Reading an antibody interface with a CdiI immunity protein

The starting design is an antibody Fv that sits across two helical stretches and neighbouring loops of a CdiI immunity protein domain-containing protein from Pseudonocardiaceae.

Target: MNDQITPHEQRTQALRDLVELRIPVRAATSALSRFNWDSEDELVPLTRGDAIRVLRGYLDQTLNTEDIQLWAESLEGRDDVGREPGFADQLTEFLFEVATPELAGPLTPELAQRWIATFSTGSTHK

Starting design: VH: EVQLEQSGAELMKPGASVKISCKATGYSITSGLLEWIKQRPGHSLEWIGEIIAKFGLVYYNEKVKGKVTFTADASSNTAYMQLSSLTSEDSAVYYCARITLDYFYWGQGTTLTVSS VL: DIELTQSPATLSVTPGDSVSLSCRASQSIGGNVHWYQQKSHESPRLLIKYDDEQESGIPSRFSGSGSGTDFTLSINSVETEDFGVYFCQQVVGLVFTFGGGTKLDIK

A model of the two together, with the target as the first chain:
């Protein structure tokens, strides 16, 4: 049989490409736009590792702030994106702050360092 | 194309200091980050620290507190690691590396031998 | 500090065998594990980035998998040039952590 993947698998991969920055943010959001937003399941988790990757991309200048904001905006409020257990509130707050610089202030190296430290304390609390 | 060229091998006496250089081409050393990594013979890689020169940030592994200093010179596009108060435990190959979201570049390594 | 524990420390195999190399993090931070091959007197060579993304130019017999605290480098049908030491690496916050390495001996 041909190597066909289902629409569910295609959607999951497109979402992983965005969440995990496997391709440029704008390409990932474009690819994801082909799928309906309805889902009864969380398809891809957002993890502390994903957040740290974005924050290090800011610090190392490989991500510009416009793409970082688009990344956060594109993930904020999605029901098909889960949260790493024990860190859901922190990850949700992180997404809000990065997506909404007009309310939360711009991303700065000081803010990035504080979020990295927060996500690096490592303890999972239930 | 990014390249990281390190200074040559060093033979040093205990108690001395040495400065290892890492010259970058293909990007500006002062607009990105750079890692320093140690490897003793037969051992794994050990992170020494990083410099993020654009933001004036330097981070050292706690295990090397007081032993190392990182600097960068924009005009020569070269980063430096200075090791002080050398002992035989400092004998190793030292790497500079640019490890970012998109890039994984390593220098060729600098062999340091501390011998009395 | 987060530690990366690699096992086995040494693995001796015949060309054509398939092997799995383990890297375990002392606690989870959600992945971002990279795998390197290092041959004698050379700089590390990146094989796999971000848990499972094969680096460009790396033979398809190398693959990565895992999540949470458990990560695996798989080599399907080992070749004689695969001799060397394999390291996993993770960035935890601003701290780079390397595993102790697995030495792959090929008969």
């Amino acid at each position: 049989m041909n190597d066909q993947i289902t629409p569910h698998e295609q959607r999951t991969q497109a979402l992983r490409d965005l969440v995990e920055l496997r391709i440029p943010v704008r390409a990932a959001t474009s690819a994801l736009s082909r799928f309906n937003w309805d889902s009864e399941d969380e398809l891809v988790p957002l993890t502390r590792g994903d957040a740290i990757r974005v924050l290090r991309g800011y610090l190392d200048q490989t991500l510009n702030t416009e793409d970082i904001q688009l990344w956060a905006e594109s993930l904020e409020g999605r029901d098909d994106v889960g949260r790493e257990p024990g860190f859901a509130d922190q990850l949700t707050e992180f997404l809000f702050e990065v997506a909404t610089p007009e309310l939360a202030g711009p991303l700065t190296p000081e803010l990035a360092q504080r979020w990295i430290a927060t996500f690096s304390t490592g303890s999972t609390h239930k | 194309e990014v390249q990281l060229e390190q200074s040559g091998a060093e033979l040093m006496k205990p108690g001395a200091s040495v400065k290892i250089s890492c010259k970058a081409t293909g990007y500006s050393i002062t607009s990105g980050l750079l890692e320093w990594i140690k490897q003793r013979p037969g051992h794994s890689l050990e992170w020494i620290g990083e410099i993020i020169a654009k933001f004036g940030l330097v981070y050292y592994n706690e295990k090397v507190k007081g032993k190392v200093t990182f600097t960068a010179d924009a005009s020569s596009n070269t980063a430096y690691m200075q090791l002080s108060s050398l002992t035989s435990e400092d004998s190793a190959v030292y790497y500079c590396a640019r490890i970012t979201l998109d890039y994984f570049y390593w220098g060729q390594g600098t062999t340091l031998t501390v011998s009395s | 500090d987060i530690e990366l524990t690699q096992s086995p420390a040494t693995l001796s195999v015949t060309p054509g065998d398939s092997v799995s190399l383990s890297c375990r993090a002392s606690q989870s931070i959600g992945g971002n594990v990279h795998w390197y091959q290092q041959k004698s007197h050379e700089s590390p060579r990146l094989l796999i980035k971000y848990d499972d993304e094969q680096e460009s130019g790396i033979p398809s017999r190398f693959s990565g998998s895992g999540s949470g605290t458990d990560f695996t480098l798989s080599i399907n049908s080992v070749e004689t040039e695969d001799f060397g030491v394999y390291f996993c690496q993770q960035v935890v916050g601003l701290v780079f952590t390397f595993g102790g390495g697995t030495k792959l001996d090929i008969k």

Numbering runs sequentially along each chain. Heavy E35 and E50 form salt bridges with target R56, against which light F96 packs. Heavy CDR-H3 lies over target R53 through L63, while light D52 and E53 pair with target R22. All structures and changes in binding here are computed, not measured. Each design is compared with the best so far, the incumbent.

The first design combines heavy S31->E + light G31->H. The serine in CDR-H1 grazes target D60 and Q61, and the glycine in CDR-L1 has no steady contact. The pair is predicted to bind better and becomes the incumbent. Heavy E31 only brushes target Q61, and light H31 target E20. Elsewhere, light S28 and I29 lose their hold on target R48 and G49, while packing appears at target T62, P109 and A117. A small shift in pose may be responsible, and neither swap can be credited alone.

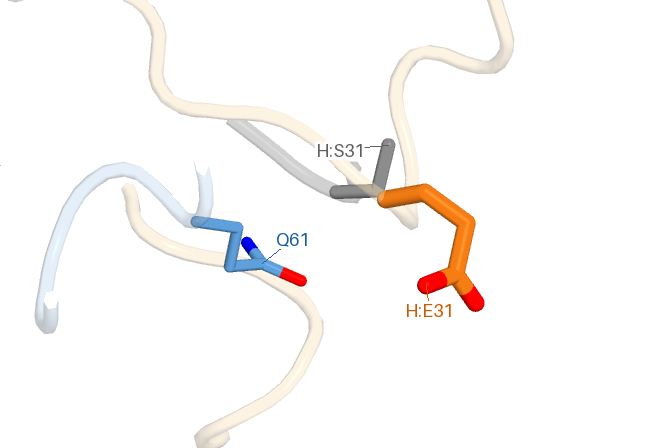
Heavy S31->E near target Q61, with the old side chain gray, the new one orange and the target blue. These views use one predicted model apiece and draw its polar contacts as dashes; the text follows the consensus of the predictions, so the two can differ.

Heavy L57->E changes a CDR-H2 leucine that packs on target P109. The swap is predicted to be harmless, and the incumbent stays. The glutamate gives up the proline contact and sits near the like charge of target E110, so this spot appears tolerant.

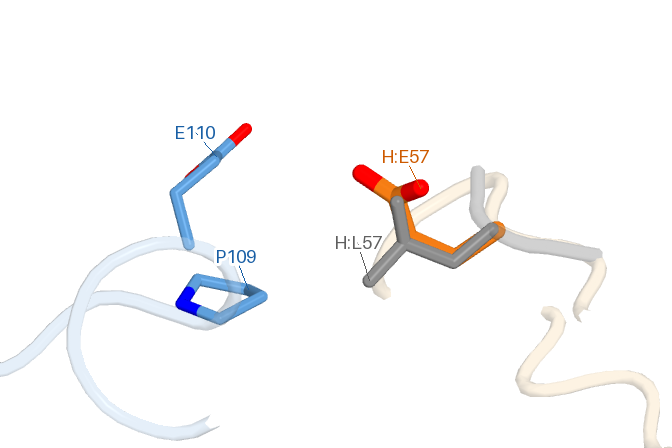
Heavy L57->E with target P109 and E110.

Light S28->Y replaces a CDR-L1 serine that just reaches target R48. The design ranks about level and is not kept. The tyrosine packs on target R48 and E84, a reminder that added contact need not improve a prediction.

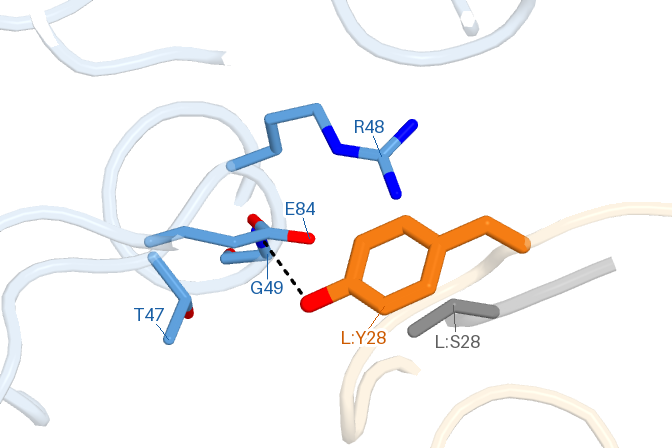
Light S28->Y with target R48, G49 and E84.

Heavy L101->I alters a CDR-H3 residue that packs on target R53, G57 and L63 and hydrogen-bonds through its backbone to target D60. This design is predicted to bind far better and takes over as incumbent. Isoleucine keeps all those contacts and adds packing on target R56. It has the same size as leucine but branches closer to the backbone, which probably fits the helix surface around the small target G57 more closely.

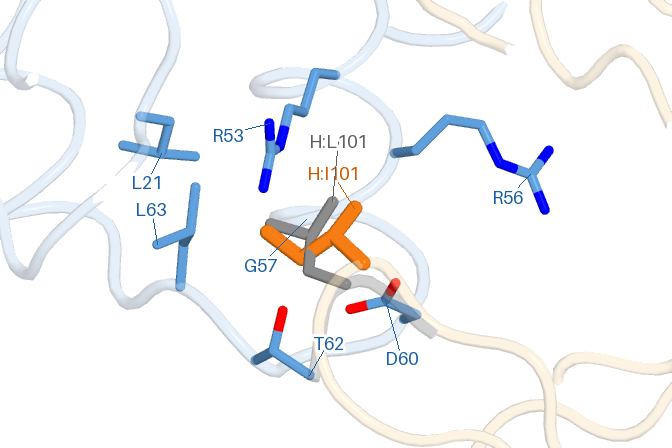
Heavy L101->I among target R53, R56, G57, D60 and L63.

Light G93->I puts a side chain on a CDR-L3 glycine that lightly touches target S120. The result ranks far lower and is dropped. The isoleucine packs on target R48 and S120, but light Q27 loses its hydrogen bond to the target S120 backbone, and heavy F55 and Y103 lose packing. The loop may need glycine's small size or backbone freedom.

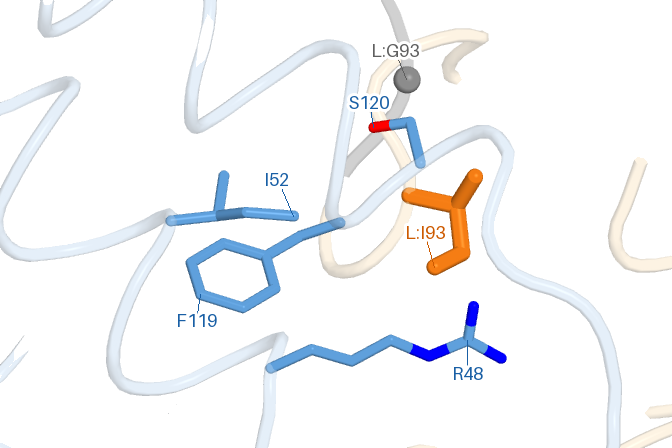
Light G93->I with target R48, I52, F119 and S120.

Heavy D102->Y replaces a CDR-H3 aspartate in marginal contact with target T62. The swap is predicted to be harmful and is left out. The ring packs on target T62 and L63, yet light Q27 and N32 lose hydrogen bonds to the target backbone. Its bulk may nudge the whole Fv out of position.

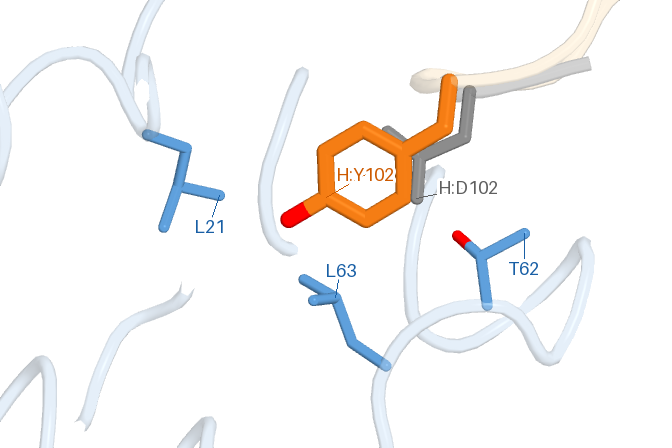
Heavy D102->Y with target L21, T62 and L63.

Next comes light H31->K + Y50->E. The histidine skims target E20, and the CDR-L2 tyrosine packs on target R53. The design ranks far lower, leaving the incumbent in place. No reliable pose emerges, so the contacts offer no explanation. Both new charges look complementary to their target neighbours, but that alone is evidently not enough.

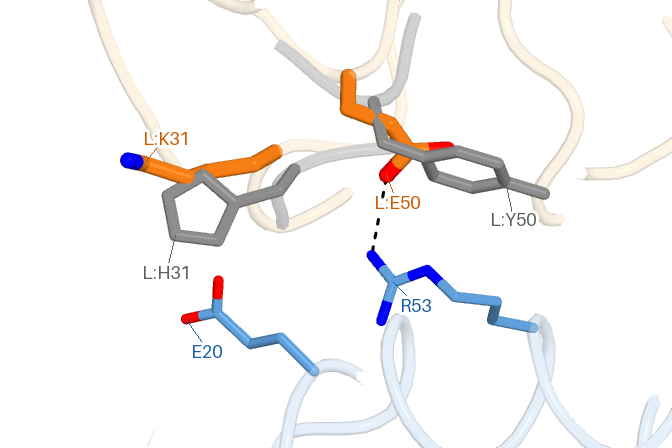
Light H31->K + Y50->E with target E20 and R53.

Light Y50->F removes only the hydroxyl from the ring lying against target R53. It is predicted to bind worse and is set aside. Phenylalanine still packs on that arginine, while far away the hydrogen bond to target Q61 passes from heavy K54 to the heavy G32 backbone. These contacts do not readily explain the loss.

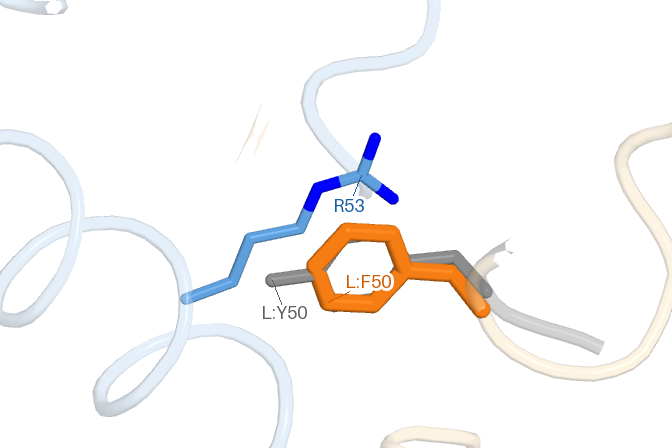
Light Y50->F beside target R53.

In heavy L33->W + light N32->D, the CDR-H1 leucine being replaced packs on target D60, and the CDR-L1 asparagine packs on target G49 and hydrogen-bonds to its backbone. The combination ranks far lower and is discarded. The model finds no trustworthy placement. Aspartate lacks asparagine's side-chain hydrogen-bond donor and tryptophan needs more room, but this design cannot separate the two effects.

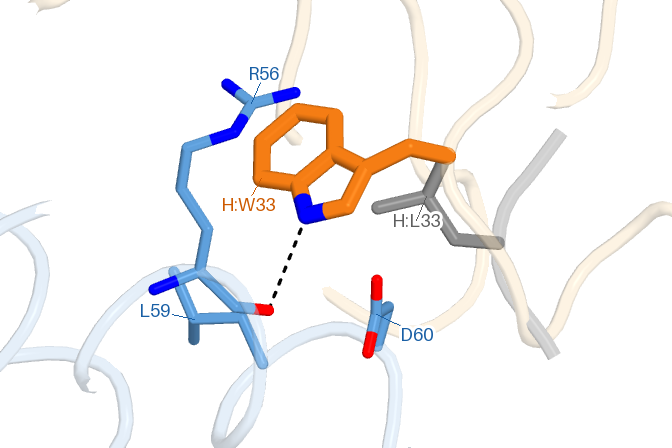
Heavy L33->W with target R56, L59 and D60.

Heavy L33->W + D102->Y changes the leucine on target D60 together with the aspartate grazing target T62. Predicted binding is far worse, and the incumbent holds. The tryptophan packs on target L59 and D60, while the tyrosine hardly reaches target L21 and L63. Heavy I101 loses its packing on target R56 and its backbone bond to D60, suggesting that the added bulk displaces CDR-H3.

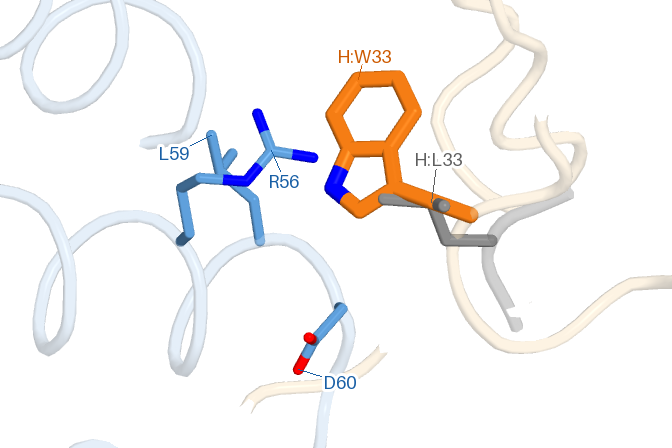
Heavy L33->W, from the design paired with heavy D102->Y, with target R56, L59 and D60.

Heavy L33->W alone isolates the change to the leucine resting on target D60. It ranks far lower and is not adopted. The indole packs on target R56, L59 and D60 and hydrogen-bonds to the R56 backbone, but heavy K54 loses its bond to target Q61 and heavy F55 leaves target Y58. Tryptophan is probably too large here, which fits all three designs containing it.

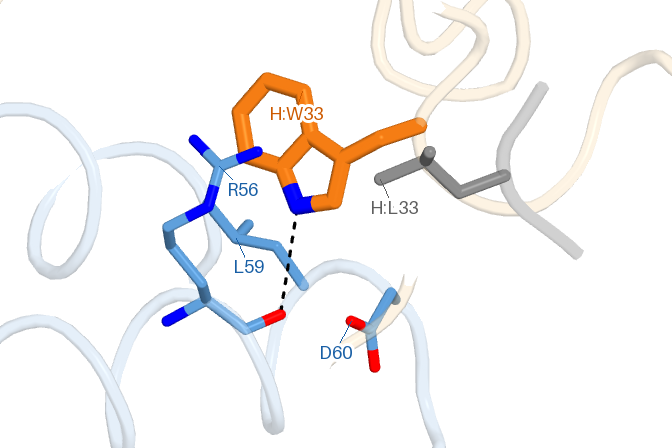
The single swap heavy L33->W with target R56, L59 and D60.

Heavy I99->R changes a CDR-H3 residue with no lasting target contact. The swap is predicted to be very harmful and goes no further. The arginine scarcely meets target D60, and the salt bridge from heavy E35 to target R56 disappears, along with the heavy K54 bond to target Q61. The new charge may compete for heavy E35, or the isoleucine may support the loop from within.

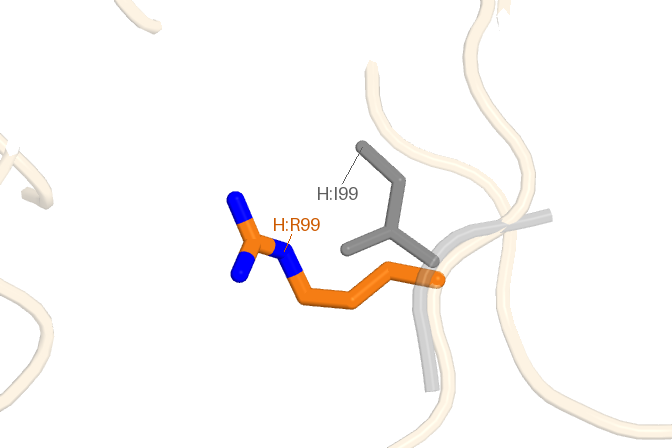
Heavy I99->R, with no target residue close enough to be drawn.

Heavy I52->L + light V92->F changes a CDR-H2 residue packed on target L59 and a CDR-L3 residue packed on target I52. The pair ranks higher and becomes the incumbent. Heavy L52 keeps the contact with target L59, while light F92 spreads over target R48, G49, I52 and S120. Filling this space between helices plausibly helps, although neither swap is tested alone.

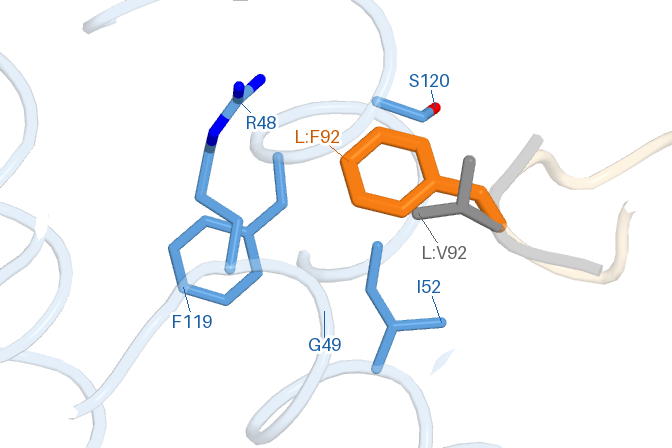
Light V92->F with target R48, G49, I52, F119 and S120.

Light D52->Y replaces a CDR-L2 aspartate that forms a salt bridge with target R22. Predicted binding is about unchanged, so the incumbent remains. The tyrosine packs on target R22 and hydrogen-bonds to it and to target E20, which seems to compensate for the lost ion pair.

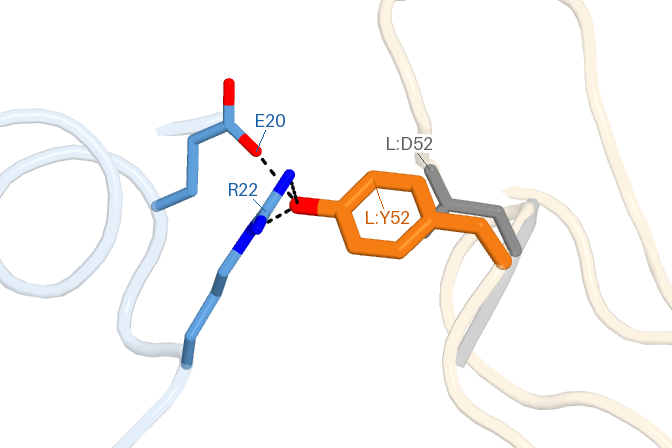
Light D52->Y with target E20 and R22.

Heavy L52->W + light G93->S alters the leucine on target L59 and the glycine brushing target I116 and S120. This design is predicted to bind far worse and is not retained. Its pose is too uncertain to read. Crowding by tryptophan or loss of the flexible glycine could each be the cause.

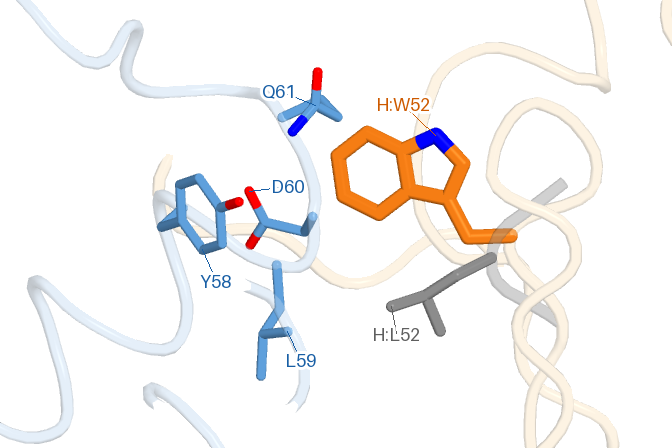
Heavy L52->W laid onto the earlier design's pose, with target Y58, L59, D60 and Q61.

The best design overall carries heavy S31->E + I52->L + L101->I and light G31->H + V92->F. It is predicted to bind far better than the start, with a confidently modelled interface.

Final design: VH: EVQLEQSGAELMKPGASVKISCKATGYSITEGLLEWIKQRPGHSLEWIGEILAKFGLVYYNEKVKGKVTFTADASSNTAYMQLSSLTSEDSAVYYCARITIDYFYWGQGTTLTVSS VL: DIELTQSPATLSVTPGDSVSLSCRASQSIGHNVHWYQQKSHESPRLLIKYDDEQESGIPSRFSGSGSGTDFTLSINSVETEDFGVYFCQQVFGLVFTFGGGTKLDIK

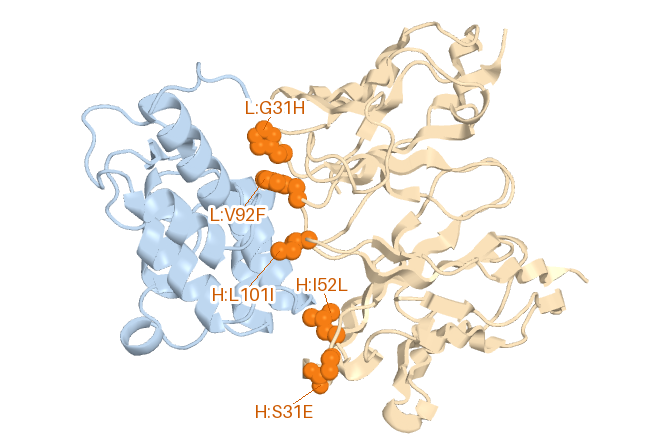
The whole final complex, with the target pale blue, the binder pale orange and side chains that differ from the start as orange spheres.

The predictions favor a close fit along the target helix bearing R53, R56 and D60. Isoleucine at heavy 101 has the clearest support. Around it, the favored design keeps acidic heavy E35 and E50 on target R56, a modest hydrophobic side chain at heavy 33, and tyrosine at light 50 against target R53. Polar heavy K54 and light N32 supply hydrogen bonds to target Q61 and G49. An aromatic at light 92 and leucine at heavy 52 are favored as a pair.

Heavy 57, light 28 and light 52 each tolerate the swap tried, without predicted gain. The predictions disfavor tryptophan at heavy 33, arginine at heavy 99, tyrosine at heavy 102, phenylalanine at light 50 and isoleucine in place of light G93. Above all, they discourage bulk that gains local contact while disturbing the rest of the interface.